# Mutational analysis of a nanobody designed against a putative pterin-4-alpha-carbinolamine dehydratase

The target was a putative bacterial pterin-4-alpha-carbinolamine dehydratase.

Target sequence: MPPNRLTDEELETLSTRLPEWTSDGTTLSREFRFADFAAAFGFMSEVAEIAESLDHHPDWSNSWNRVAVSLTTHSAGGLTLLDLALAEAMDELAGRVPGGPTPDA

Starting nanobody (numbered sequentially along the chain): EVQLLESGGGEVQPGGSLRLSCAASGFLFHFVKMSWYRQAPGKQREWVSVINWLGDTDYAESVKGRFTISRDNAKNTLYLQMSSLRAEDTAVYYCAKETIYGGSGILLYWGQGTLVTVKP

In silico complex, binder last:
Amino acid sequence: MPPNRLTDEELETLSTRLPEWTSDGTTLSREFRFADFAAAFGFMSEVAEIAESLDHHPDWSNSWNRVAVSLTTHSAGGLTLLDLALAEAMDELAGRVPGGPTPDA
Amino acid sequence: EVQLLESGGGEVQPGGSLRLSCAASGFLFHFVKMSWYRQAPGKQREWVSVINWLGDTDYAESVKGRFTISRDNAKNTLYLQMSSLRAEDTAVYYCAKETIYGGSGILLYWGQGTLVTVKP
């Protein structure tokens, strides 16, 4: 069972907690770019372990070195603590992957 | 690489207490559901307790009210506080992390285990 939707106060903290993500209030979105496919796939594999542990899974796609992510809790009709936790885990995992997201060079 | 290192086992009299620790590394501990299992001599490994990323817990009926699982996310450490120990609690206790590769059953990363002996 998913937790309750984030409060308006919690939603207002998203830009500070998740500066790399975009939110419309009901979804969180980010595109990750890696050095190559192996790095992108390795990132997705690490995220899969966390997603299973949270029992909460992203809506995502991969094209070569890009991973496009959209997070929401469909059963709650918006963002919950599960979306926040997964977004934070993805940011941390992306920083740990060899060949992970690079600044625009 | 995932590493799980249990400690705190030893010999204890019936009714006694022990606290087990599990130092974890190689994964994002805070977001991961963690479990304790145990294996008595000649028996299959059995589930003891679980704690999720929010701190919600569950226990096997045989240990409810006597064992308490907890976690310290700042120290990447899982704990099992055992009290009112009985001879049937004698076992090797394992810290465990689930993996997505557990197809026909739960596949777990395990520590080396720590032996708890409750004297008869």

All structures and effects described here were computed, and none rests on a binding measurement.

(1) The first mutant carried I100L in CDR3. In the starting design, which served as the initial baseline, Ile100 lay against target Ala48, Glu49 and Glu52 and made a backbone hydrogen bond to Glu49. Computed binding was essentially unchanged, and isoleucine was kept. Leu100 retained only the Glu52 contact, so the contacts did not explain the even result.

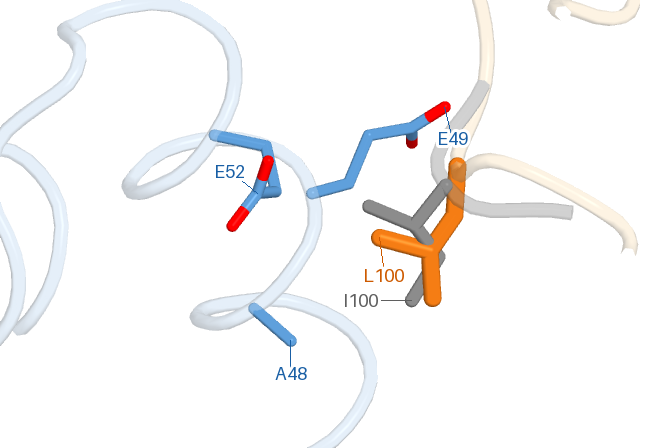
I100L beside target Ala48, Glu49 and Glu52, with the old side chain in gray, the new one in orange and target residues in blue. Here and below, any dashes link polar atoms that lie close in one sampled model; the text counts only contacts that most of the models share.

(2) L28I altered a CDR1 leucine that rested on target Ala89, Glu92, Leu93 and Arg96. The modelled interaction got weaker. No reliable pose was obtained, but branching closer to the backbone may have fitted this helical surface less well.

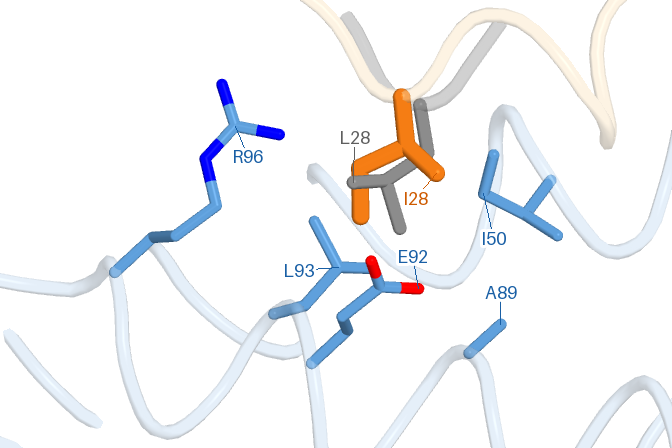
L28I with target Ile50, Ala89, Glu92, Leu93 and Arg96.

(3) V32Y replaced a CDR1 valine that only grazed target Ile50 and Ser53. Computed binding went up, and this mutant became the baseline. Tyr32 hydrogen-bonded to target Glu49 and packed against Glu49 and Ile50, probably because its longer side chain crossed a gap that valine left open. This apparently outweighed the loss of binder Leu28's contact with target Ala89 and of binder Phe31's backbone hydrogen bond to target Ser53.

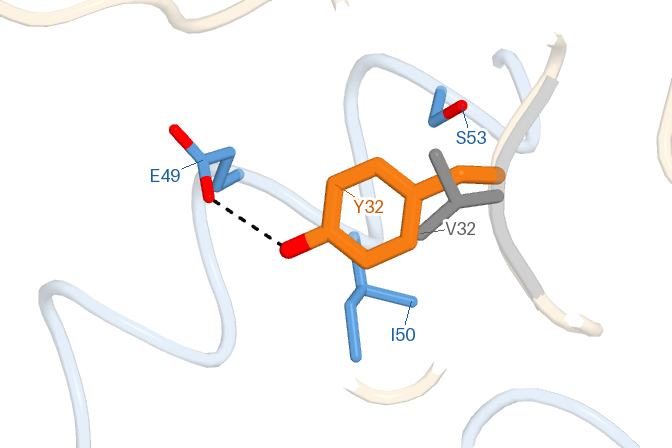
V32Y with target Glu49, Ile50 and Ser53.

(4) I100Y put an aromatic ring where isoleucine had contacted target Ala48, Glu49 and Glu52. The mutant was a poorer predicted binder. Tyr100 met only Glu52, suggesting that the ring was too bulky to sit in the same place. Binder Phe31 regained its bond to target Ser53 and binder Leu54 reached target Leu81, but these gains did not compensate.

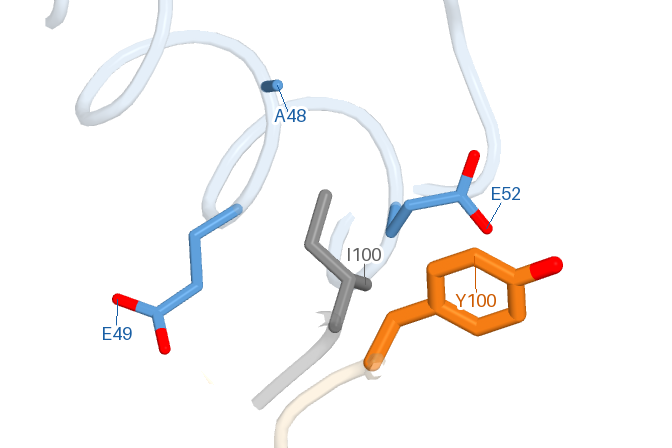
I100Y with target Ala48, Glu49 and Glu52.

(5) T99K exchanged a CDR3 threonine that hydrogen-bonded to target Glu49. Computed binding went down. Despite its complementary charge, Lys99 hardly engaged Glu49, so a short, well-placed hydrogen-bonding group seemed to matter more than charge here.

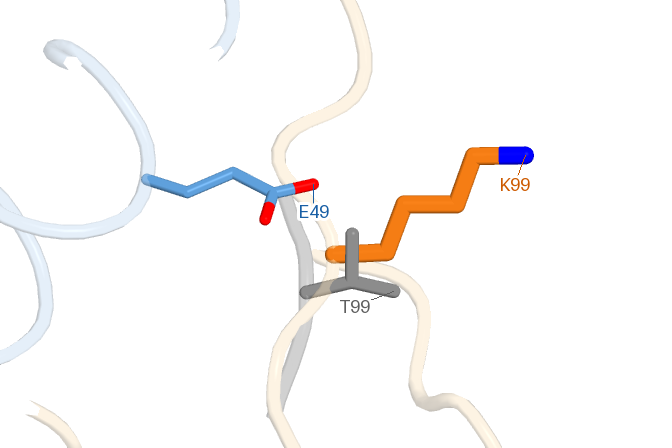
T99K with target Glu49.

(6) L28K introduced a charge where leucine now touched target Ile50, Glu92, Leu93 and Arg96. The modelled interaction became much weaker. The mutant could not be placed with confidence; lysine was presumably ill suited to the nonpolar Ile50 and Leu93 and the positive Arg96.

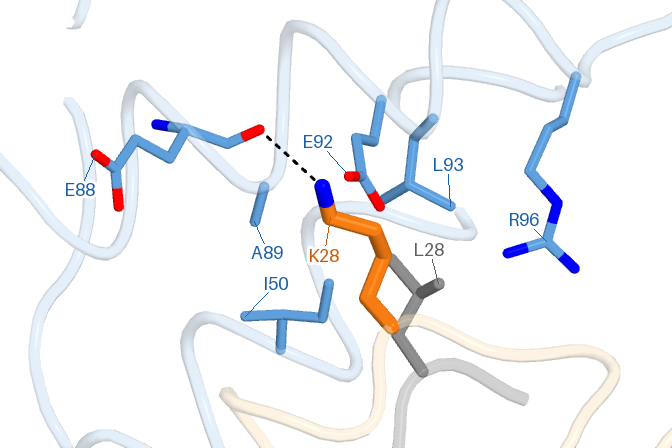
L28K with target Ile50, Glu88, Ala89, Glu92, Leu93 and Arg96.

(7) E98S removed a CDR3 acid that was in marginal contact with target Glu49. Computed binding stayed level, and the baseline was retained. Ser98 only brushed target Glu49 and Ser53, consistent with neither side chain contributing much.

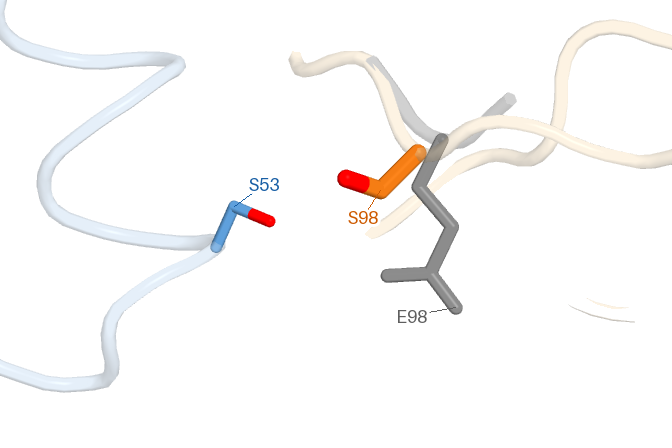
E98S with target Ser53.

(8) Y32N and T99I together changed two hydrogen-bond partners of target Glu49, of which the tyrosine also packed against Glu49 and Ile50. The result was a far poorer predicted binder. Its pose was uncertain, and although weakened bonding to Glu49 was a plausible cause, this mutant alone could not separate the two mutations.

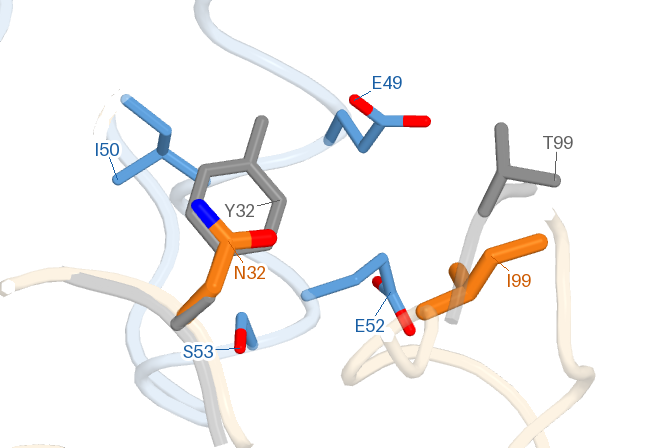
Y32N and T99I, laid onto the baseline pose, with target Glu49, Ile50, Glu52 and Ser53.

(9) L28V shortened the side chain lying on target Ile50, Glu92, Leu93 and Arg96. Computed binding fell sharply. There was no dependable pose to inspect, but valine shares isoleucine's early branch and has less reach, so hydrophobicity alone appeared insufficient.

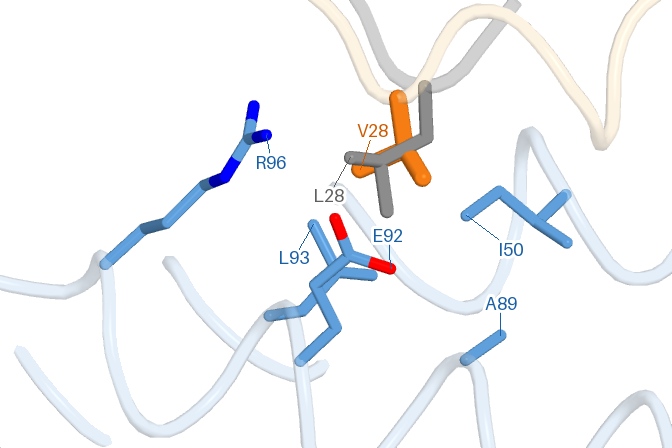
L28V with target Ile50, Ala89, Glu92, Leu93 and Arg96.

(10) E98R and T99H were combined in CDR3, where Glu98 skimmed target Glu49 and Thr99 hydrogen-bonded to it. The modelled interaction weakened. Arg98 made only slight contact with target Glu52, as did His99 with Glu49. Loss of the threonine's bond would agree with T99K, although a cost from the arginine could not be excluded.

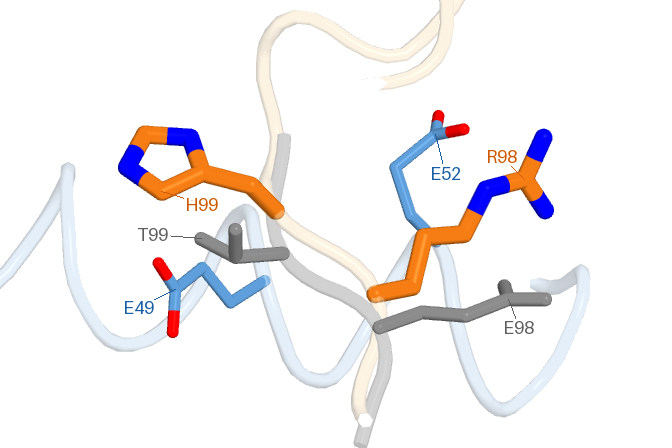
E98R and T99H with target Glu49 and Glu52.

(11) W53P replaced the CDR2 tryptophan that covered target Leu54, Leu81, Leu82 and Ala85. Computed binding declined. Pro53 touched target Ser53 and Leu54, and the binder's own Leu54 picked up target Leu82, while binder Leu28 and Phe31 lost target Ile50 and Ala85, respectively. Proline probably covered too little of this hydrophobic patch and may also have altered the loop.

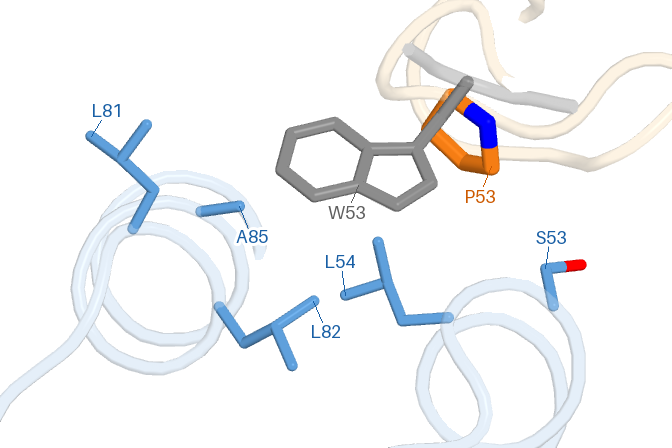
W53P with target Ser53, Leu54, Leu81, Leu82 and Ala85.

(12) L28F enlarged the residue in contact with target Ile50, Glu92, Leu93 and Arg96. This mutant was a much poorer predicted binder. It gave no trustworthy pose, perhaps because a rigid ring could not fit the space that leucine filled.

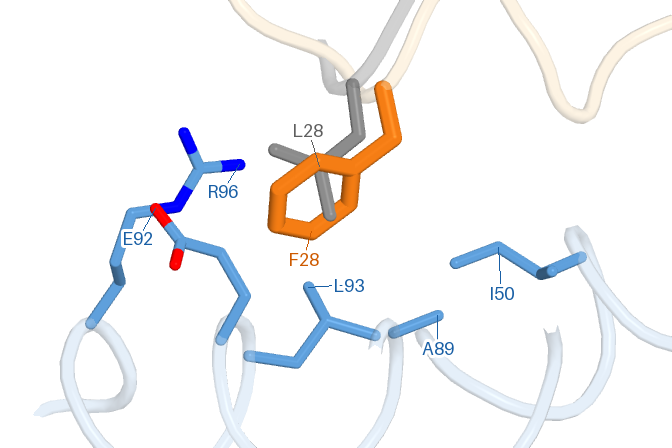
L28F with target Ile50, Ala89, Glu92, Leu93 and Arg96.

(13) Y32N, this time alone, removed the tyrosine that bonded to target Glu49 and lay against Glu49 and Ile50. The modelled interaction got weaker. The pose was unresolved, but asparagine was likely too short to replace the ring and its hydroxyl. The larger loss in mutant 8 suggested that T99I had added a cost there.

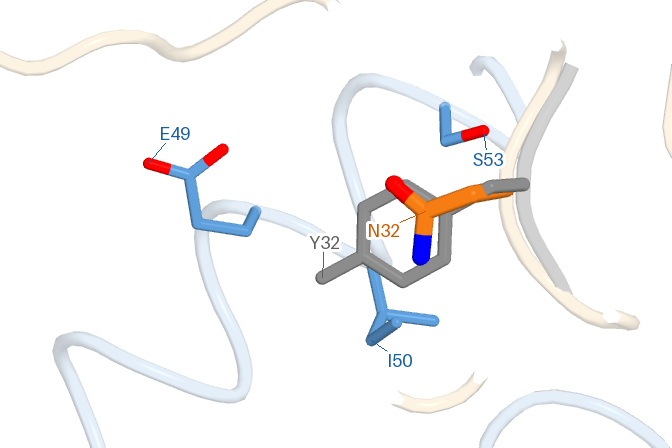
Y32N with target Glu49, Ile50 and Ser53.

(14) H30R changed a CDR1 histidine that scarcely reached target Glu92. Computed binding rose, and the mutation joined V32Y in the baseline. Arg30 formed a salt bridge with target Glu88, probably helped by its greater length and stable positive charge.

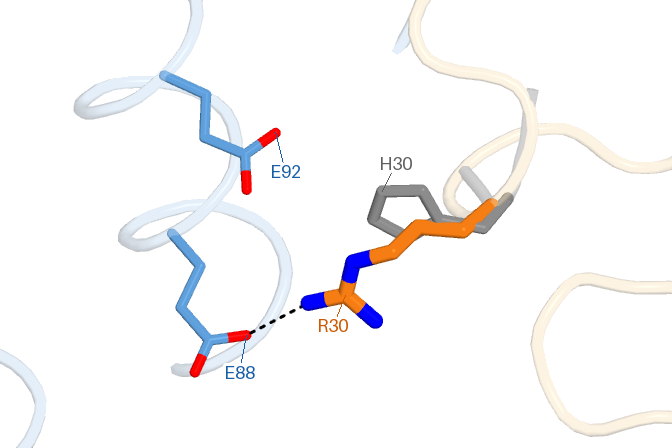
H30R with target Glu88 and Glu92.

(15) I100L was tested on the new baseline, where Ile100 contacted target Ala48, Glu49 and Glu52 and made a backbone hydrogen bond to Glu49. The modelled interaction was about as strong as before, and the mutation was not adopted. Leu100 preserved all these contacts, suggesting that the two isomers were nearly interchangeable here.

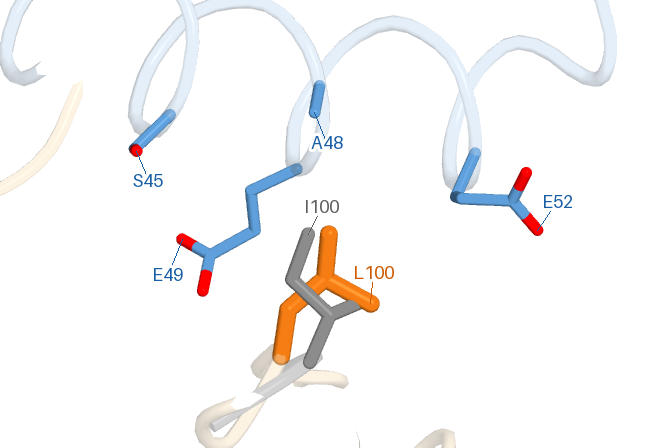
I100L with target Ser45, Ala48, Glu49 and Glu52.

(16) W53F was paired with I100L. Binder Trp53 had covered target Leu54, Leu81, Leu82 and Ala85, and Ile100 had lain along target Ala48, Glu49 and Glu52. The double mutant was a better predicted binder and became the baseline. Phe53 kept target Leu54 and Ala85, binder Leu54 gained target Leu82, and Leu100 reproduced the isoleucine's contacts. Because I100L alone had been neutral, W53F was the likelier source of the gain, though it was not tested singly. A smaller ring may have let the neighboring leucine settle while preserving coverage that proline could not.

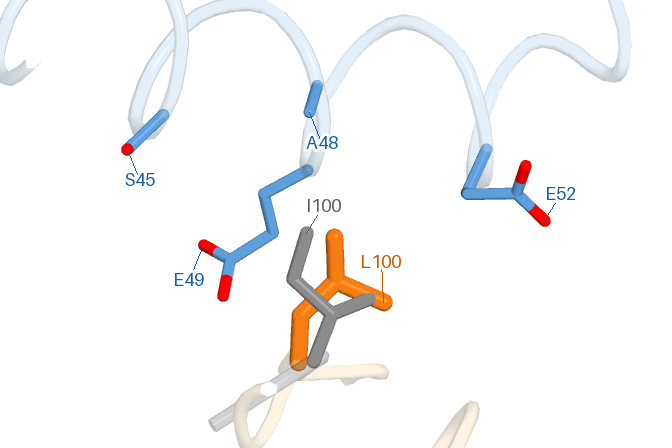
I100L with target Ser45, Ala48, Glu49 and Glu52.

(17) L28F and F31K were made together in CDR1. At this stage Leu28 touched target Ile50 and Leu93, and Phe31 sat on target Ile50, Ala85, Glu88 and Ala89. Computed binding dropped steeply, and no convincing pose emerged. Lysine would plausibly suit this largely nonpolar site poorly, but L28F alone had already caused a large loss, so the effect of F31K remained unknown.

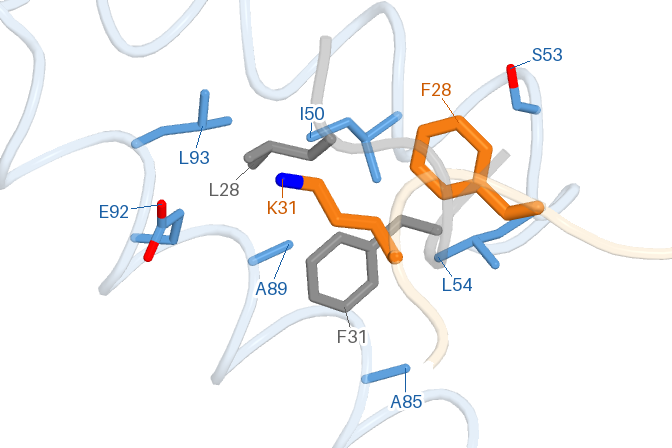
L28F and F31K with target Ile50, Ser53, Leu54, Ala85, Ala89, Glu92 and Leu93.

(18) S104G altered a CDR3 serine with no persistent target contact. Computed binding held steady, and serine was kept. Gly104 likewise made no lasting contact, which probably explained the lack of effect.

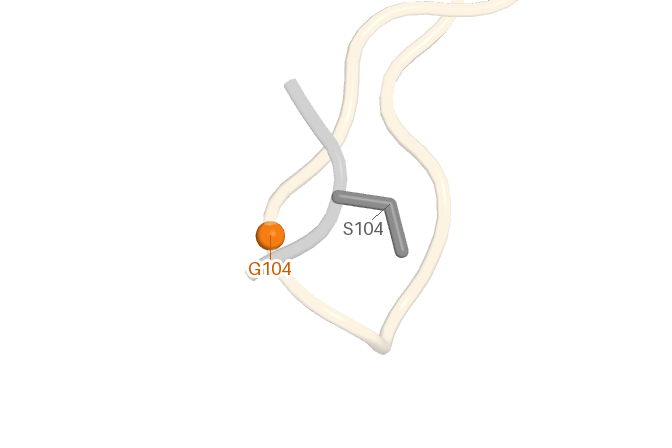
S104G, with no target residue near enough to be drawn.

The best design was mutant 16, which carried H30R, V32Y, W53F and I100L. It was a far better predicted binder than the starting nanobody, and its interface was modelled with moderate confidence.

Final sequence: EVQLLESGGGEVQPGGSLRLSCAASGFLFRFYKMSWYRQAPGKQREWVSVINFLGDTDYAESVKGRFTISRDNAKNTLYLQMSSLRAEDTAVYYCAKETLYGGSGILLYWGQGTLVTVKP

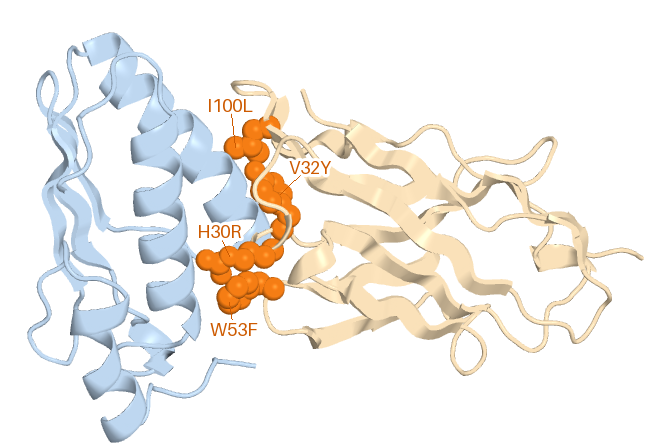
The final complex, with the target in pale blue, the binder in pale orange and side chains that differ from the start as orange spheres.

Overall, the predictions favored a binder that covered the target's nonpolar helical surface with closely fitting hydrophobic side chains. Position 28, on target Ile50 and Leu93, preferred leucine to every alternative tried. Binder Phe31 covered target Ile50, Ala85, Glu88 and Ala89, although it was never varied alone. Position 53 favored an aromatic ring on target Leu54 and Ala85, with phenylalanine in the best design, while binder Leu54 lay on target Leu81 and Leu82.

The predictions also favored surrounding target Glu49 with polar partners: hydrogen bonds from binder Tyr32, Thr99 and the backbone at position 100, and a salt bridge from the unvaried Lys97. Either leucine or isoleucine served at 100, and binder Lys33 added a backbone hydrogen bond to target Ser53. Arginine was preferred to histidine at 30, although its salt bridge to target Glu88 was not among the final design's contacts. The changes to avoid, as modelled, were beta-branched, aromatic or positive residues at 28, short side chains at 32, proline at 53, replacement of Thr99, and tyrosine at 100.